# A minibinder for a DUF465 domain-containing protein

The target was a DUF465 domain-containing protein.

Target sequence: MNETEAQLFARLKEEDTEFRRLAEKHREFDRKIMEFDRIYYLTSDQERKRKELQKLKLKIKDEMYAIMRRHTQAQDATVIPSGSPGQSPDGGYQRKG

Starting binder sequence: GEKEAMKKIDERLEELLDSMSFSGTIASEAAERLFRFLRRNGLLKYFKKNKKAIAARIEELAKKYGVSESTAEEFKKELEKLAQ

Every structure here, and every gain, loss or unchanged result, was computed rather than measured.

## The binder's first two helices

We begin with F22Y, in the binder's first helix, which scored about level with the starting design. Neither sequence could be placed reliably on the target, so there were no contacts by which to judge the added hydroxyl. The starting design remained the parent, the sequence on which further mutations were made.

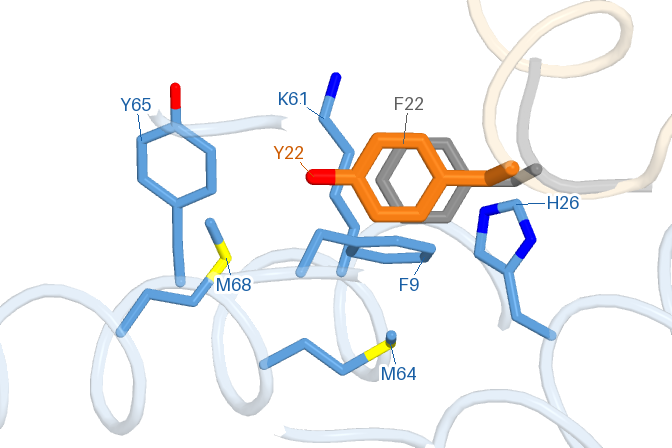
F22Y is shown with target Phe9, His26, Lys61 and Met64, with the old side chain in gray, the new one in orange and target residues in blue. In every panel, a dashed line is a polar contact in that particular model; the text follows the consensus of the predictions, so the two can differ.

R33H+R40F, in the second helix, was predicted to weaken binding. Two positive side chains became rings, but with the binding mode still uncertain, contacts could not explain the loss.

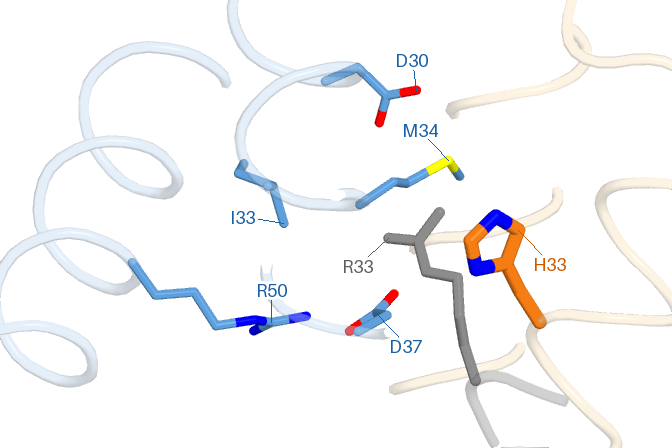
R33H is shown with target Asp30, Met34, Asp37 and Arg50.

L13I+R36M scored above the parent and replaced it. The binder now had a well-defined position on the target. Yet its Ile13, in the first helix, made no consistent contact, and its Met36, in the second, only grazed target Asp37, Arg38 and Tyr40. Removing a positive charge near target Arg38 may have helped, as may altered packing within the binder, but the two mutations were not separated.

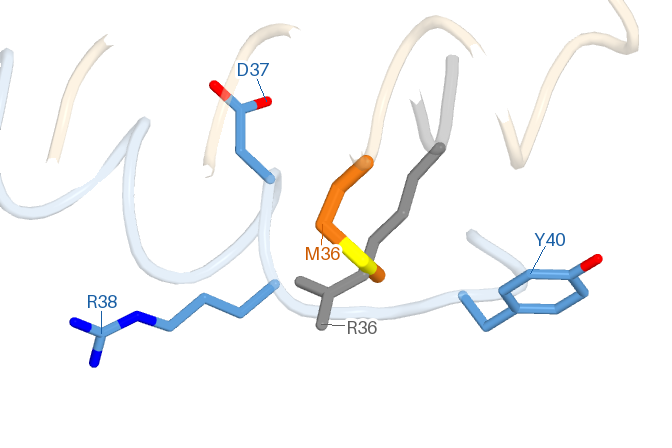
R36M is shown with target Asp37, Arg38 and Tyr40.

With F22H+R33E, the modelled interface deteriorated sharply. In the parent, binder Phe22 lay against target Phe9, His26, Lys61, Met64 and Tyr65, while binder Arg33 formed salt bridges with target Asp30 and Asp37. The variant had no dependable placement. A more polar ring in a largely nonpolar patch could have been responsible, as could an acid facing two acids.

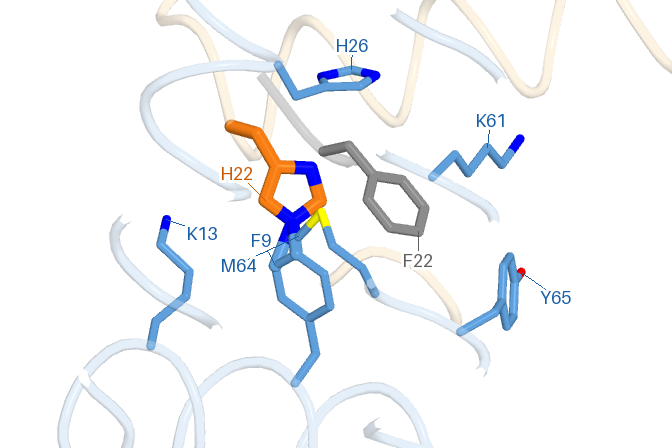
F22H is shown with target Phe9, His26, Lys61, Met64 and Tyr65.

R33M, on its own, gave a large predicted loss and left the binding mode unresolved. Methionine could in principle have kept the arginine's contact with target Met34, but not its salt bridges. Their removal probably contributed, although the shape and flexibility of the replacement may also have mattered.

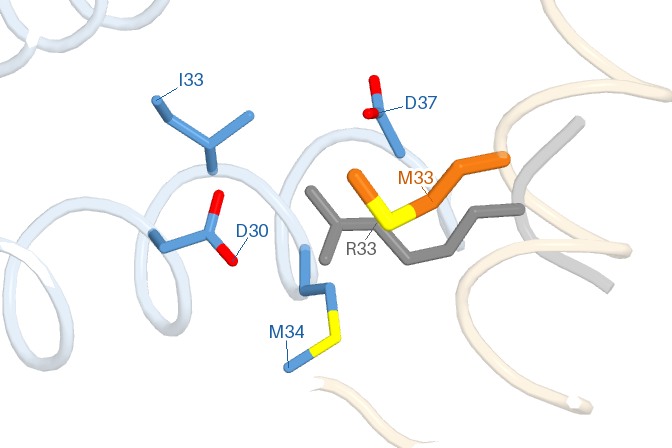
R33M is shown with target Asp30, Ile33, Met34 and Asp37.

Back in the first helix, E15A+S23D scored below the parent. Binder Glu15 had formed a salt bridge with target Arg50 and rested against Gln54. Binder Ser23 had hydrogen-bonded to target His26 and touched Arg27 and Asp30. The variant could not be placed reliably, plausibly because alanine removed a charge pair, or because aspartate brought a negative charge beside target Asp30.

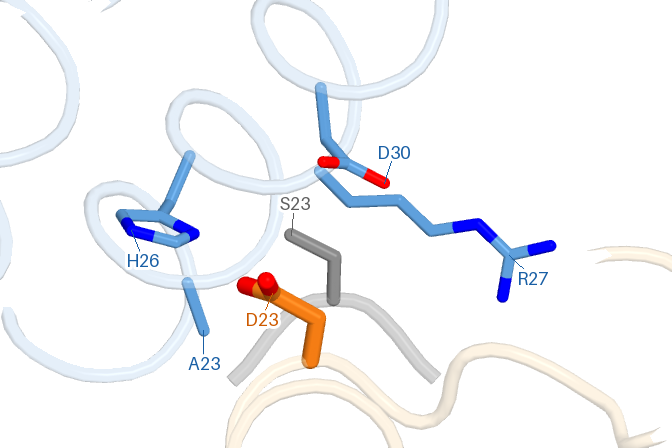
S23D is shown with target His26, Arg27 and Asp30.

R33L+R40H was predicted to weaken binding. Binder Leu33 lay against target Met34 and Asp37 without the former salt bridges. Binder His40 stayed against target Tyr40 and hydrogen-bonded to its backbone, where arginine had bonded to that of Ile39. Elsewhere, binder Thr25 replaced Glu29 against target Met34, binder Ser19 lost its hydrogen bond to target Lys57, and binder Phe22 left target Tyr65. The cost may therefore have been spread across the interface.

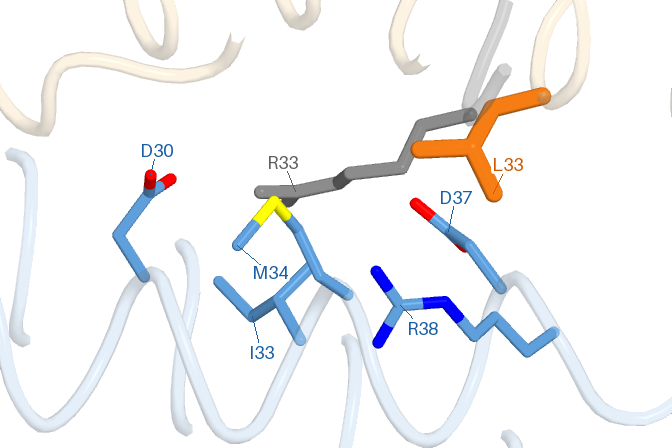
R33L is shown with target Asp30, Met34 and Asp37.

R12N+E15P+G66M produced a predicted loss, with no clear binding mode. In the first helix, binder Arg12 and Glu15 had paired with target Asp37 and Arg50, respectively, while Gly66, in a binder loop, had only brushed target Ala6. Both charges were removed, and proline tends to disrupt helices, so there were several possible causes.

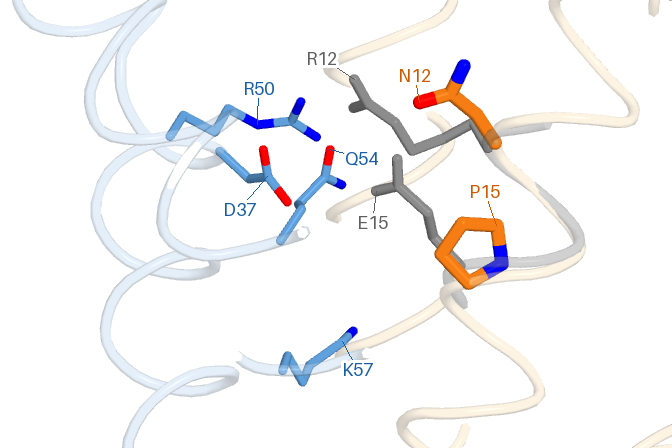
E15P and R12N are shown with target Asp37, Arg50, Gln54 and Lys57.

E15K+D18E scored far below the parent and had no reliable placement. Binder Asp18, also in the first helix, had hydrogen-bonded to target His26 and formed a salt bridge with Lys61. Glutamate preserved that negative charge, whereas lysine at position 15 reversed the charge facing target Arg50. Repulsion was a reasonable suspect, though this pair alone could not establish it.

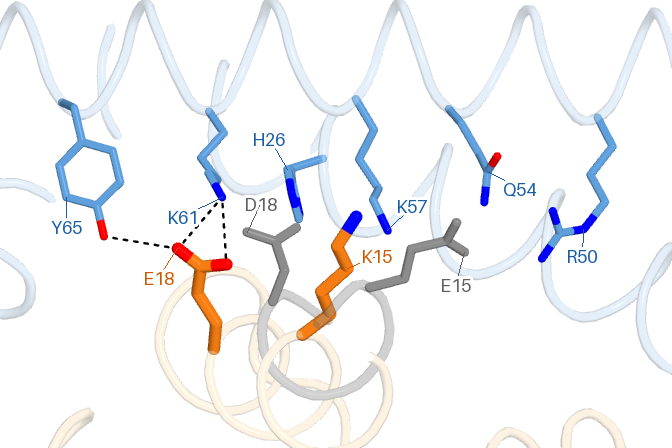
D18E and E15K are shown with target His26, Arg50, Lys57 and Lys61.

R33L+G66P left predicted binding essentially unchanged, and the parent was kept. Binder Leu33 gave up the salt bridges and sat against target Met34 and Arg38, while binder Pro66 reached target Phe9. Binder Thr25 again met target Met34, and the bond from binder Ser19 to target Lys57 again disappeared. New packing may have offset the polar losses, so arginine at position 33 was not indispensable in every setting.

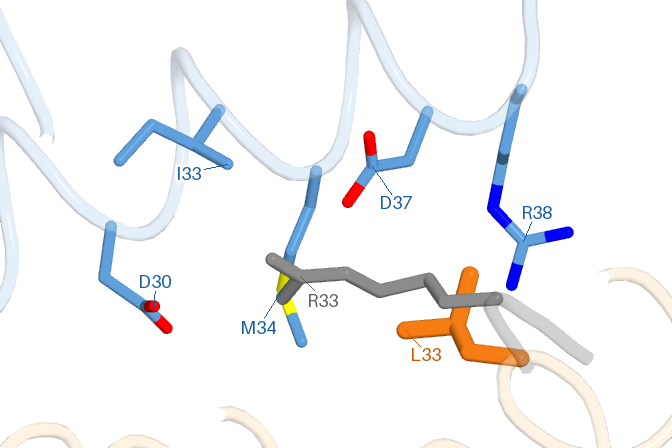
R33L is shown with target Asp30, Met34, Asp37 and Arg38.

## Around target His26, Asp30 and Asp37

F22Y+T25V was predicted to strengthen binding and became the parent. Binder Tyr22 kept the contacts with target Phe9, His26, Lys61 and Met64, but not Tyr65. In the adjoining binder loop, Thr25 had hydrogen-bonded to target Asp30, which Val25 scarcely reached. The binder also shifted, taking its Arg33 away from the like charge of target Arg50. The local contacts did not explain the gain, and since F22Y alone had been tried in a different parent, neither mutation could claim it.

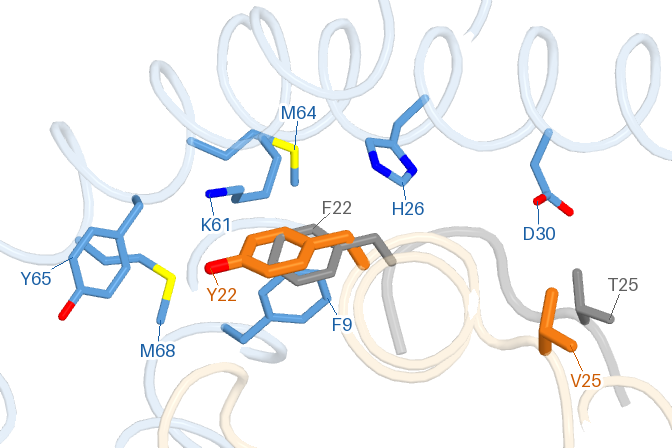
F22Y and T25V are shown with target Phe9, His26, Asp30, Lys61 and Met64.

D18E, this time alone, brought a large predicted gain and was carried forward. In this parent, binder Asp18 had only its hydrogen bond to target His26. Glu18 kept that bond, added a salt bridge with target Lys57 and lay along Lys61. One extra methylene apparently supplied the reach, and the gain came even though the binder moved its Arg33 close to target Arg50 and Lys57. This also pointed to E15K as the likely source of the loss in E15K+D18E.

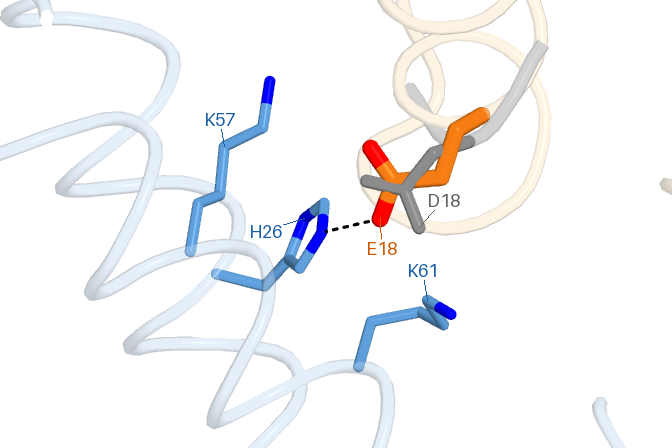
D18E is shown with target His26, Lys57 and Lys61.

With E29K+R39Y, both in the second helix, the modelled interface deteriorated severely. Binder Glu29 had touched target Met34 near the like charge of Asp30, and binder Arg39 had leaned on target Tyr40. You might have expected lysine to suit an acidic neighbour, yet the variant had no settled binding mode. The old contacts offered no clear explanation.

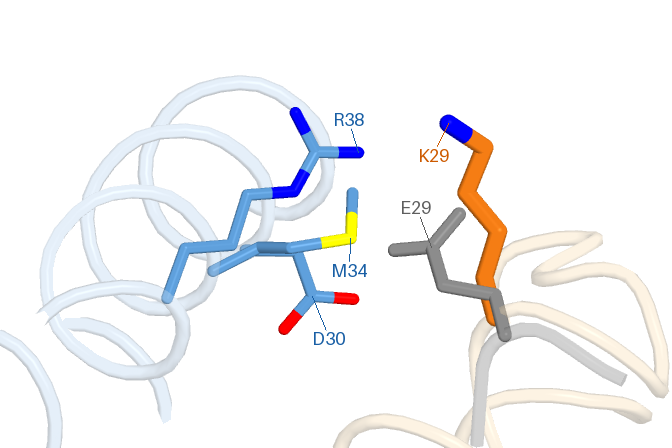
E29K is shown with target Asp30, Met34 and Arg38.

R12N by itself scored far below the parent. Binder Arg12 had formed a salt bridge with target Asp37, despite lying near target Arg50. The shorter, neutral asparagine lost that bridge and made only glancing contact with Arg50. The charge pair seemed to be worth much more than relief from the nearby repulsion.

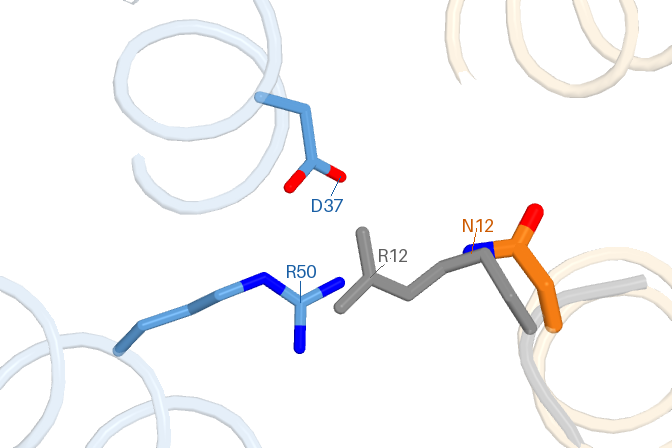
R12N is shown with target Asp37 and Arg50.

## The target's loops and the patch around Phe9

R39A+E59D+K64E improved the modelled interface and became the parent. The binder shifted, and where its Arg39 had rested on target Tyr40, Ala39 hydrogen-bonded to that residue through its own backbone. In the third helix, position 59 had no lasting contact before or after, while position 64 gained a backbone-to-backbone hydrogen bond with target Arg95. Both new bonds used the binder's main chain, suggesting a better overall fit without singling out any mutation.

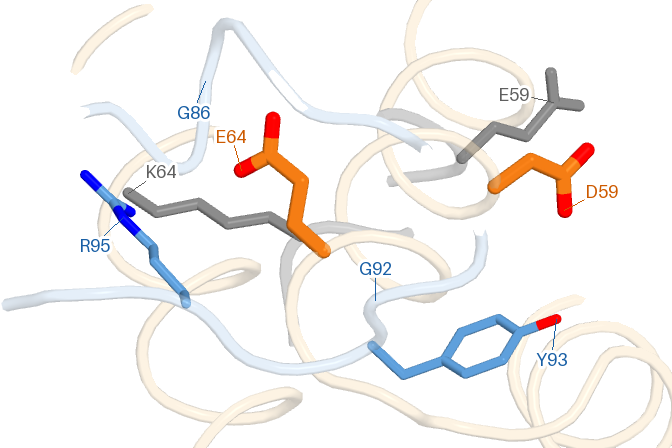
K64E and E59D are shown with target Gly92, Tyr93 and Arg95.

E15H+R40E+Y65S was predicted to weaken binding greatly, and its placement became uncertain. Binder Glu15 had paired with target Arg50. Binder Arg40 had formed a salt bridge with target Asp37, hydrogen-bonded to the backbones of Phe36 and Ile39, and contacted Tyr40 and Leu42. Binder Tyr65, in the third helix, had shared a backbone hydrogen bond with target Tyr93 and lain against Arg95. The lost acid, the reversed charge and the missing ring could each have contributed.

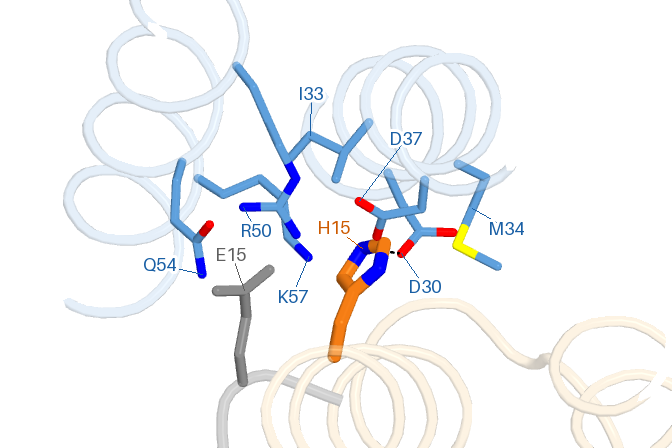
E15H is shown with target Asp37, Arg50, Gln54 and Lys57.

Y22M gave a predicted loss. The binder moved, and its Met22 retained target Phe9, Lys61 and Met64 but exchanged His26 for Tyr65. A flat aromatic ring may have fitted this patch, particularly the histidine, better than a flexible chain did.

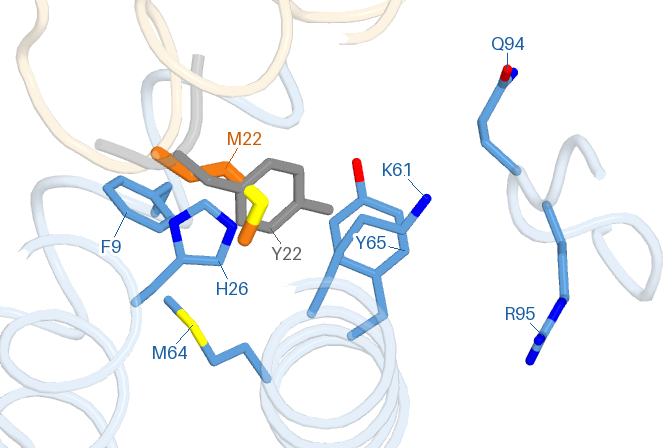
Y22M is shown with target Phe9, His26, Lys61, Met64 and Tyr65.

E15L+M36I scored far below the parent, with no trustworthy binding mode. Leucine could not reproduce the salt bridge from binder Glu15 to target Arg50, and branched isoleucine might not have fitted against target Tyr40 as binder Met36 had. Every variant lacking Glu15 had fared worse, though each had carried other mutations too.

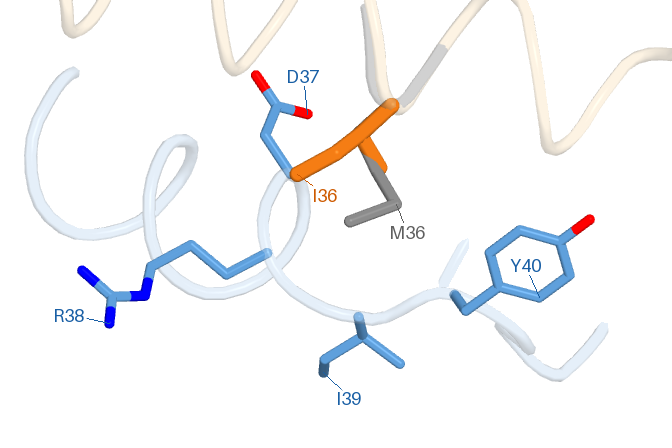
M36I is shown with target Asp37, Arg38, Ile39 and Tyr40, with the variant overlaid on the parent's pose.

Y22F+K63Q was predicted to weaken binding. Binder Phe22 touched the same target residues as tyrosine had, while Gln63, in the third helix, lost the lysine's faint contact with target Gln94. As the binder shifted, its Ala39 lost the hydrogen bond to target Tyr40, its Arg40 switched from the backbone of target Phe36 to that of Asp37, and its Arg33 moved away from target Lys57. The loss may have reflected this repositioning, which could not be assigned to either mutation.

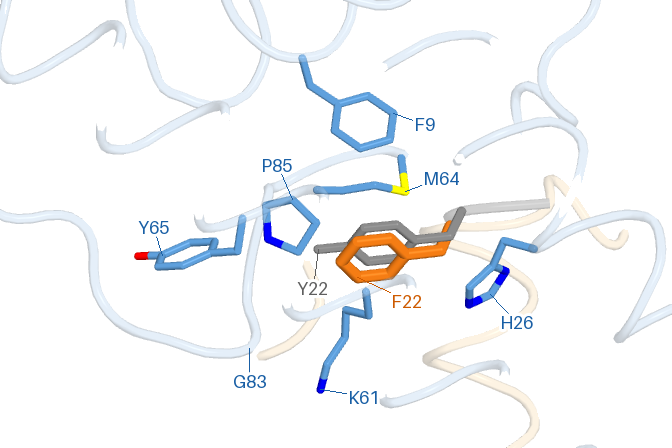
Y22F is shown with target Phe9, His26, Lys61 and Met64.

## The whole interface

The best design was the parent established by R39A+E59D+K64E. It carried L13I+D18E+F22Y+T25V+R36M+R39A+E59D+K64E, scored far above the start and had a confidently modelled interface.

Final binder sequence: GEKEAMKKIDERIEELLESMSYSGVIASEAAERLFMFLARNGLLKYFKKNKKAIAARIDELAKEYGVSESTAEEFKKELEKLAQ

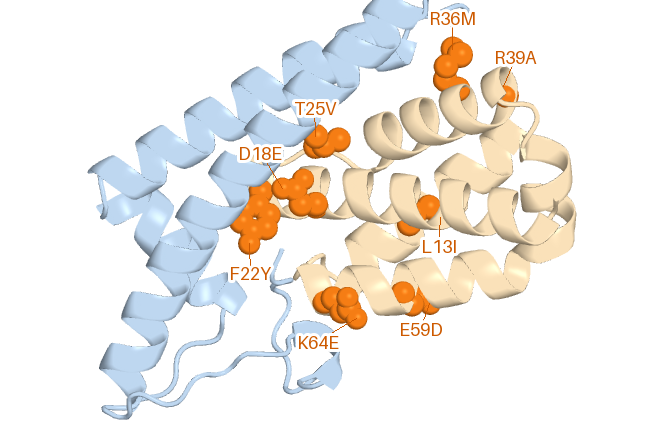
The final complex is shown with the target in pale blue, the binder in pale orange and the side chains that differ from the start as orange spheres.

So what did this target want? Along the binder's first helix, the predictions favored complementary charges with enough reach: arginine at 12 for target Asp37, glutamate at 15 for Arg50, and glutamate at 18 for Lys57 and His26. Single mutations supported positions 12 and 18 most directly. Position 22 did best with an aromatic ring, tyrosine in the final setting, against target Phe9, His26, Lys61 and Met64. Small polar serines at 19 and 23 supplied hydrogen bonds, the former to target Asp30 and Lys57, the latter to His26 and the Arg27 backbone.

On the second helix, the predictions favored arginine at 33 for target Asp30 and Asp37, although leucine was tolerated alongside G66P. Arginine at 40, methionine at 36 and alanine at 39 engaged the loop around target Tyr40, while binder Glu64 and Tyr65 made backbone bonds to target Arg95 and Tyr93. The side-chain preferences at those five positions were less certain, because none had been changed alone.

The predictions argued against shortening and neutralizing binder Arg12, putting methionine at 22 or 33, and combinations that removed Glu15 or placed acids opposite target Asp30 and Asp37. They favored keeping long, charged side chains with their partners, even when a like charge lay nearby.